User: What is the target, and where does the binder sit?

Reply: It is a bacterial GCN5 family acetyltransferase. The site lies mostly near its N-terminus, combining a strand, a short helix and nearby loops. All structures and binding outcomes here are computed, not measured.

User: The target sequence is: MNNFVISKDKSLLELDTIYSWLQHSYWASKRSKNKIKKSIENSVCYGVYDGDKQIGFARVITDWTVMYWLCDVIIDEKYRGQGIGKKLIEEVIHDDDFKDLFGYLGTKDAHTFYEAFGFVQEQEKVMIRTPDYLRNE

The starting design, a 66-residue minibinder, is: VKSDPELSQEEREALVQEALQMMFGNEDPEAKELKRRLLRAFGRGEPILPIIEEMEQLLERQAAQQ

Structure prediction before any mutation:
């Protein structure tokens, strides 16, 4: 049986590992290491650990009162297909800090995965503003 | 020093989570190394209780330095 540990202790996070994962993501491939570090400092972060090796990550932006935004969910490629992502999302949605809040996320291709946890596709109520430095490219 | 072979997997998980909470956010280099050692031992099925005792001793020393 696998002995994975999920923890919100940021001192355990491996910044270089998280950076490498985000560099290969479709949503954050241009995010600098300094931006990643700053985002971690300003969020609730979950790490998943196999022994002392970080194998997963999730980041939650929240006001603690009304809503949260679930971001940057990643499972190490070598560990996918083992239910680890499911356990990670269950940890987030059942967290006493979040269980009674509105939960938001964006996803390109994982809709069915998140629907299993009660997330519902809402196309009419969400608006996106692209930052100015990206609009003229 | 004794191993902890009588602990169930559920008991081992609970003890690890409690110990990590005890040192939550502690950035002291010794504390960070103990947290990593705890995770390694847990992942390998090795004894965890001696490491938890070391963590408790470190916290006692840190408190005494206040």
């Amino acid at each position: 049986m696998n002995n994975f540990v999920i923890s919100k202790d940021k001192s355990l996070l491996e910044l270089d590992t998280i950076y490498s994962w985000l560099q290969h993501s479709y949503w954050a491939s241009k995010r600098s290491k300094n931006k990643i570090k700053k985002s971690i400092e300003n969020s609730v972060c979950y790490g998943v650990y196999d022994g002392d090796k970080q194998i997963g990550f999730a980041r939650v932006i929240t006001d603690w009162t009304v809503m949260y935004w679930l971001c940057d969910v990643i499972i190490d490629e070598k560990y996918r297909g083992q239910g680890i992502g499911k356990k990670l999302i269950e940890e987030v949605i059942h967290d006493d800090d979040f269980k009674d809040l509105f939960g938001y996320l964006g996803t390109k291709d994982a809709h069915t995965f998140y629907e299993a946890f009660g997330f519902v596709q809402e196309q009419e109520k969400v608006m996106i503003r692209t930052p100015d430095y990206l609009r003229n490219e | 020093v004794k191993s902890d072979p009588e602990l169930s997997q559920e008991e081992r998980e609970a003890l690890v989570q409690e110990a990590l909470q005890m040192m939550f956010g502690n950035e002291d280099p010794e504390a960070k190394e103990l947290k990593r050692r705890l995770l390694r031992a847990f992942g390998r099925g090795e004894p965890i209780l001696p490491i938890i005792e070391e963590m408790e001793q470190l916290l006692e020393r840190q408190a005494a330095q206040q």

The first trial is R40→T. Binder R40, in helix 2, packs against target D52 and forms a salt bridge with it. Would the variant be preferred over the starting design?

Reply: No, the starting design is predicted to bind better and remains the parent, our best design so far. The variant has no reliable pose. Threonine is short and uncharged, so losing the salt bridge probably matters.

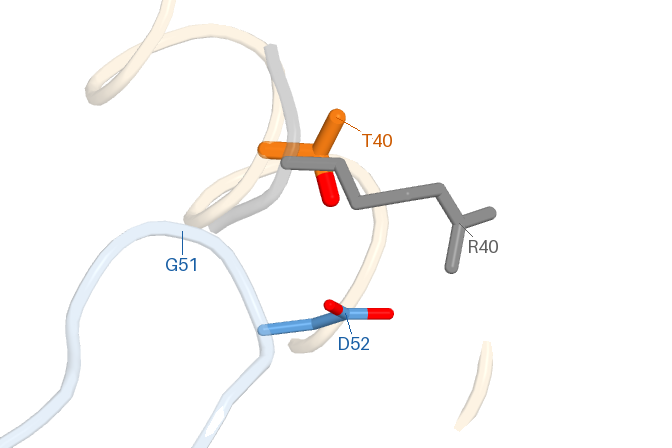
R40→T near target G51 and D52, with the old side chain gray, the new one orange and target residues blue. In every panel, a dashed line is a polar contact in that particular model; the text goes by what most predictions agree on, which may be fewer bonds.

User: Binder Q9, in helix 1, hydrogen-bonds to target N3. Does Q9→N improve complementarity?

Reply: No, predicted binding is about unchanged, so Q9 stays. The shorter amide only grazes N3, suggesting that this bond contributes little.

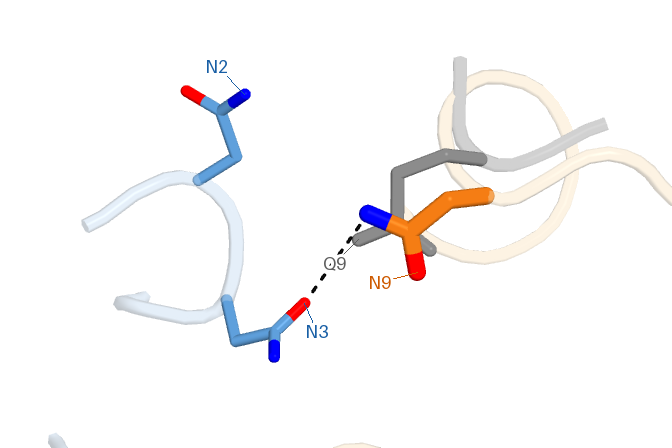
Q9→N near target N2 and N3.

User: In helix 2, binder K32 rests on target S11, while K35 salt-bridges to target D9, hydrogen-bonds to S11 and packs against L12. How does K32→R + K35→Q affect binding?

Reply: Predicted favourability drops sharply, and the pose becomes uncertain. Glutamine cannot keep the salt bridge, a plausible cause, but the two substitutions are not separated.

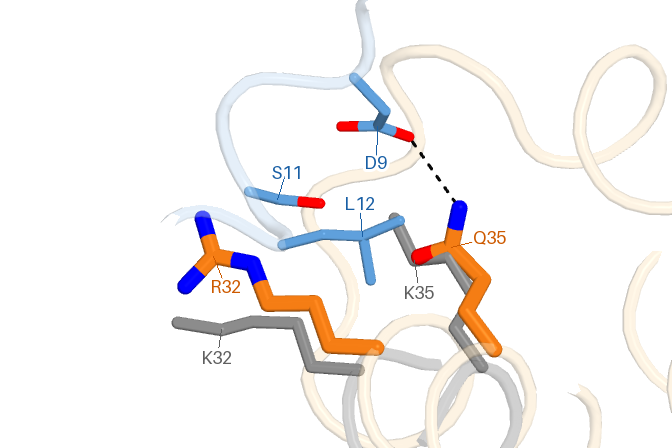
K32→R + K35→Q near target D9, S11 and L12.

User: Also in helix 2, binder L39 nestles among target V5, L12, Y49 and D52, and F42 lies against N3 and V5. Would L39→F + F42→Y be preferred?

Reply: No, the parent is predicted to bind far better. No dependable pose emerges. Added bulk may crowd this largely hydrophobic patch, though this trial alone cannot say at which position.

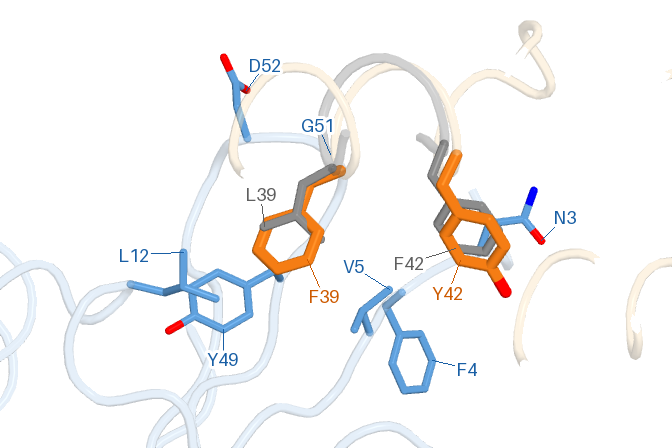
L39→F + F42→Y near target V5, L12, Y49 and their neighbours.

User: Does K35→R + R36→Q improve the fit? Binder K35 pairs with target D9, while R36 only brushes S11 and D52.

Reply: No, predicted binding worsens greatly, with no trustworthy pose. Position 35 stays positive, so either lysine's shape matters or R36 contributes more than its contacts suggest.

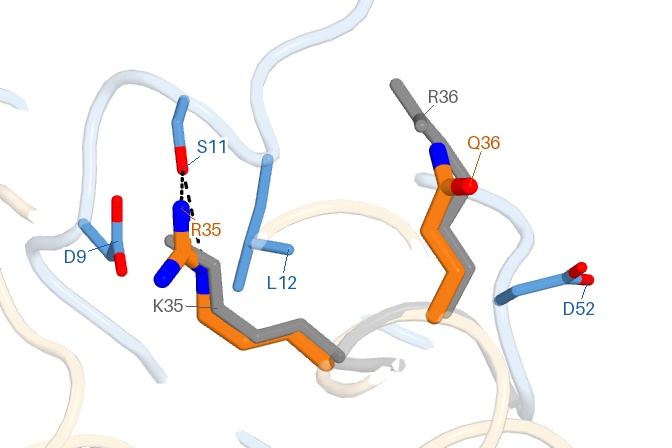
K35→R + R36→Q near target D9, S11, L12 and D52.

User: Binder L20, in helix 1, lightly touches target V5, D9 and L12. What does L20→Q do?

Reply: Predicted favourability goes down. Glutamine skims target V5, I6 and S7, while binder E27 loses its packing on S11 and L39 its packing on D52. Leucine may help seat the helices in a way a polar residue cannot.

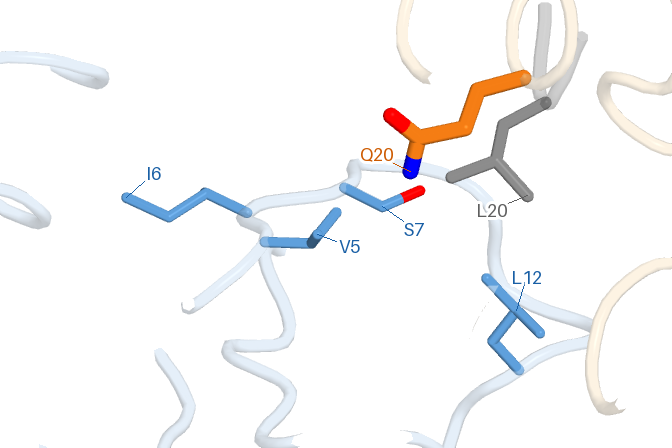
L20→Q near target V5, I6, S7 and L12.

User: Would F42→Y alone be preferred, where the binder's ring meets target N3 and V5?

Reply: No, neither is predicted to bind better, so F42 stays. Tyrosine keeps the same packing. That points to L39→F as the likely problem in the earlier pair.

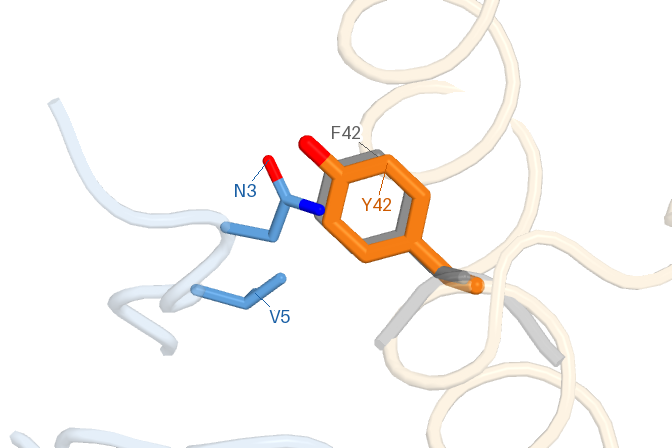
F42→Y near target N3 and V5.

User: Does R40→Q improve on the binder's salt bridge to target D52?

Reply: No, modelled binding worsens, and the pose is unreliable. Glutamine is longer than threonine but also neutral, strengthening the inference that charge matters here.

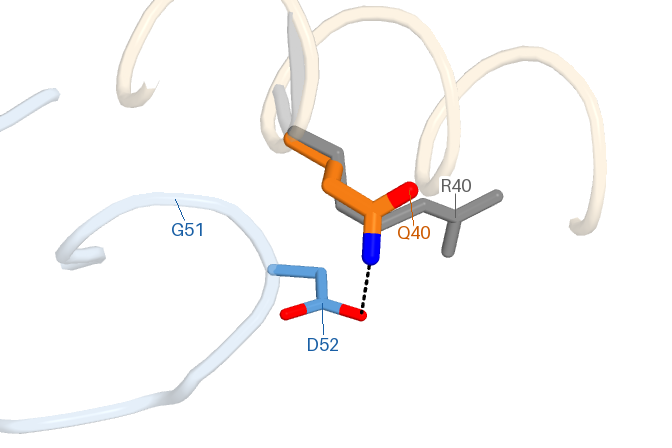
R40→Q near target G51 and D52.

User: How does K35→E affect binding, given that binder lysine's contacts with target D9, S11 and L12?

Reply: Predicted favourability falls steeply, leaving no clear pose. An acid facing D9 probably turns attraction into repulsion.

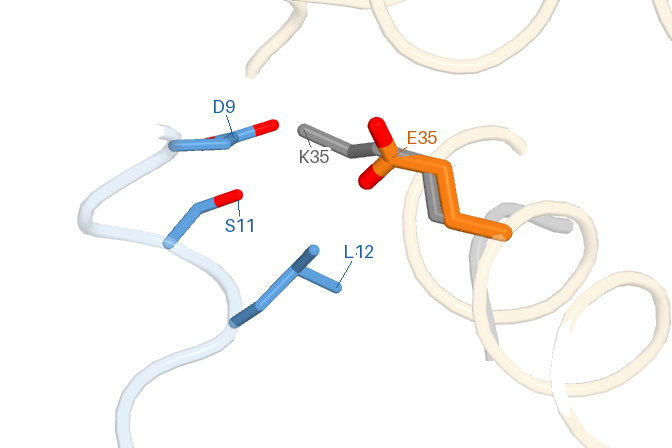
K35→E near target D9, S11 and L12.

User: Binder K32 packs against target S11. Would K32→I be preferred?

Reply: Yes, it is predicted to bind better and becomes the parent. Isoleucine still rests on S11, although binder E27 no longer does. A compact nonpolar side chain may suit this contact better than a flexible charged one.

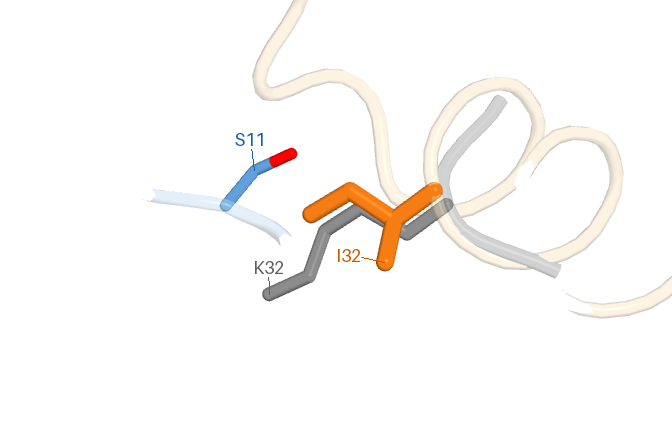
K32→I near target S11.

User: Does I32→N + L39→K improve complementarity? Binder I32 touches target S11, and L39 sits among V5, L12, Y49 and D52.

Reply: No, predicted binding is much worse, and the placement is uncertain. Burying lysine in a hydrophobic patch is probably costly, but losing isoleucine may also contribute.

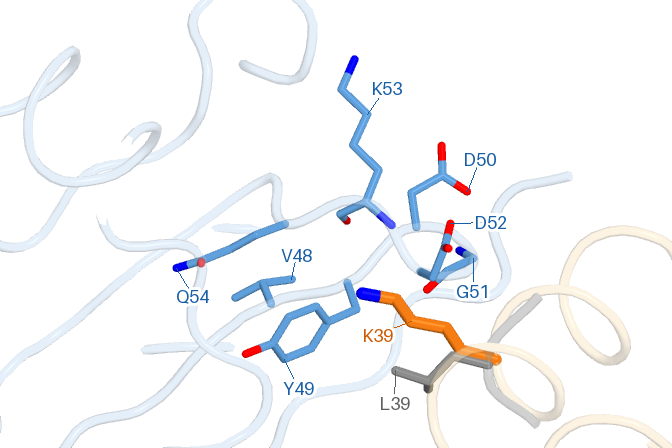
L39→K, with the variant laid onto the parent's pose, near target Y49, D52 and their neighbours.

User: Binder G43, in helix 2, has only faint contact with target M1 and G51. What does G43→K do?

Reply: Predicted favourability is essentially unaffected, so G43 stays. Lysine packs against target D50 and G51 and salt-bridges to D50. Binder R36 and L39 gain packing on D52 and G51 respectively, but Q17 loses its hydrogen bond to target I6's backbone. These changes may cancel.

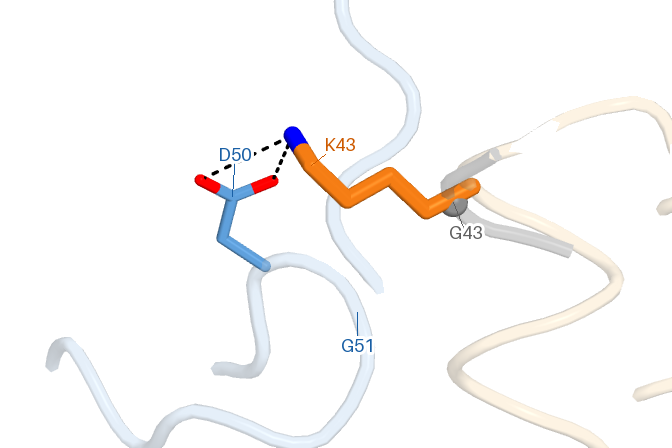
G43→K near target D50 and G51.

User: Would R40→E + R44→K be preferred? Binder R40 pairs with target D52, and R44 grazes M1.

Reply: No, the parent is predicted to bind far better. E40 hydrogen-bonds to D52's backbone but brings two negative charges together, and K44 makes no lasting contact. Binder R36 gains a salt bridge to target E14, while Q17's bond to I6 and L39's packing on D52 disappear. Repulsion fits the other results at position 40, though R44→K is not tested alone.

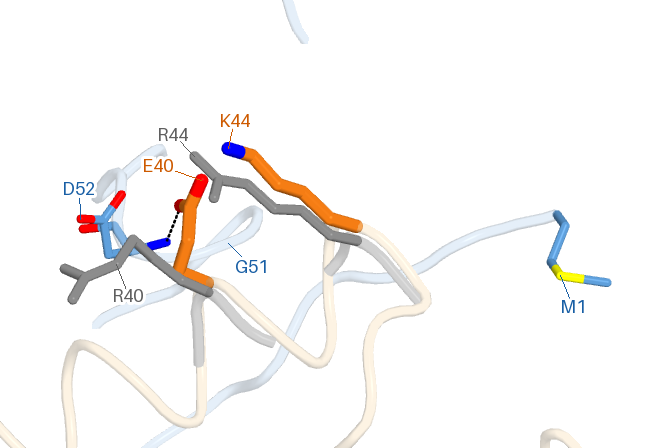
R40→E + R44→K near target M1, G51 and D52.

User: Binder E13, in helix 1, just reaches target F4. Does E13→H improve the fit?

Reply: Yes, predicted binding improves, making this the parent. Histidine packs against target N2 and hydrogen-bonds to F4's backbone, probably securing helix 1 along the strand's edge. Binder R36 also gains packing on target L12, though E27 now lies near the like-charged D9.

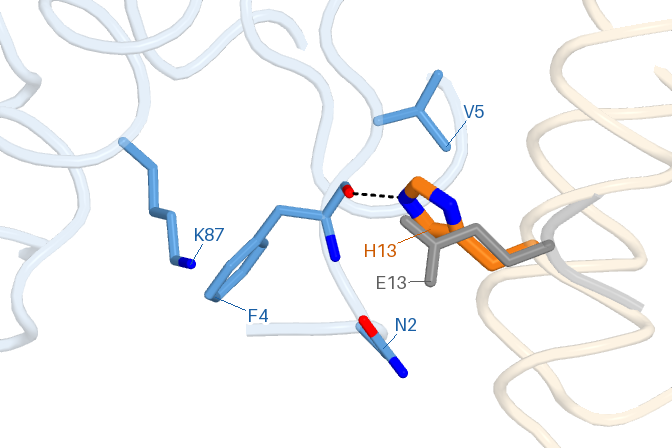
E13→H near target N2, F4, V5 and K87.

User: Binder Q17, in helix 1, hydrogen-bonds to target I6's backbone. How does Q17→N affect binding?

Reply: Predicted favourability hardly moves, so Q17 stays. Asparagine only brushes target V5 and I6, while binder K35 and R36 lose packing on D9 and L12 respectively. The contacts do not explain why this costs so little.

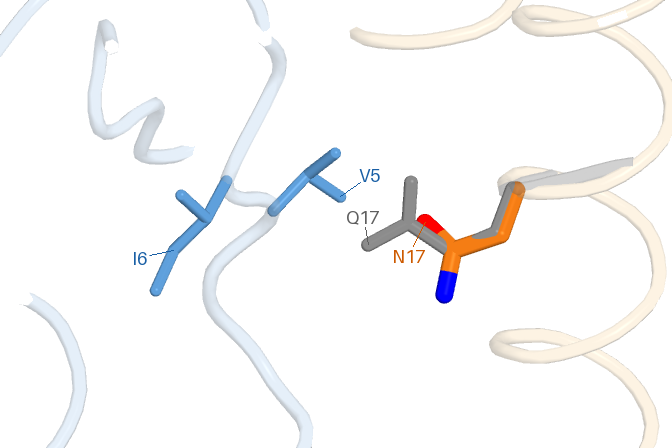
Q17→N near target V5 and I6.

User: Binder E10, in helix 1, grazes target N2, and loop residue E27 sits near target D9. Would E10→D + E27→D be preferred?

Reply: Yes, it is predicted to bind better and becomes the parent. D10 hydrogen-bonds to N2, D27 remains near D9, and binder G25 loses its backbone hydrogen bond to D9. The new bond may help, but neither substitution can take sole credit.

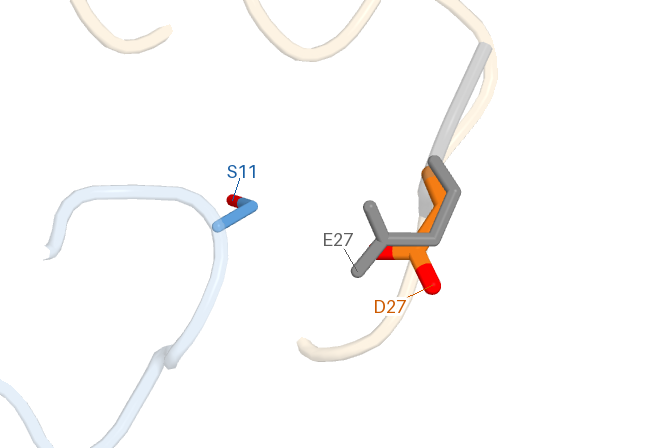
E27→D near target S11.

User: Which design is best overall?

Reply: The one carrying K32→I + E13→H + E10→D + E27→D. It has a confidently modelled interface and is predicted to bind far better than the starting design.

Its sequence is: VKSDPELSQDERHALVQEALQMMFGNDDPEAIELKRRLLRAFGRGEPILPIIEEMEQLLERQAAQQ

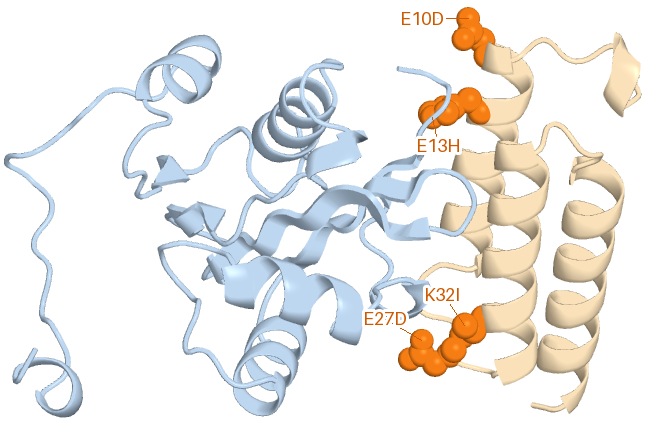
The final complex, with the target pale blue, the binder pale orange and side chains that differ from the start as orange spheres.

User: What does this target want from a binder?

Reply: The predictions favor a hydrophobic centre flanked by positive charges. On helix 2, binder L39 fits among target V5, L12 and Y49, with K35 pairing with D9 and R40 with D52. Isoleucine suits position 32 against target S11, and either phenylalanine or tyrosine serves at 42.

On helix 1, they favor H13 against target N2 and F4's backbone, and leucine over glutamine at 20. Aspartates at 10 and 27 are supported only as a pair. Shorter amides at 9 and 17, or lysine at 43, make little predicted difference.

They argue against removing or reversing the charge at 40 and placing an acid at 35. Other replacements for K35, and bulkier or charged residues at 39, also look unfavourable, though that evidence comes from paired substitutions.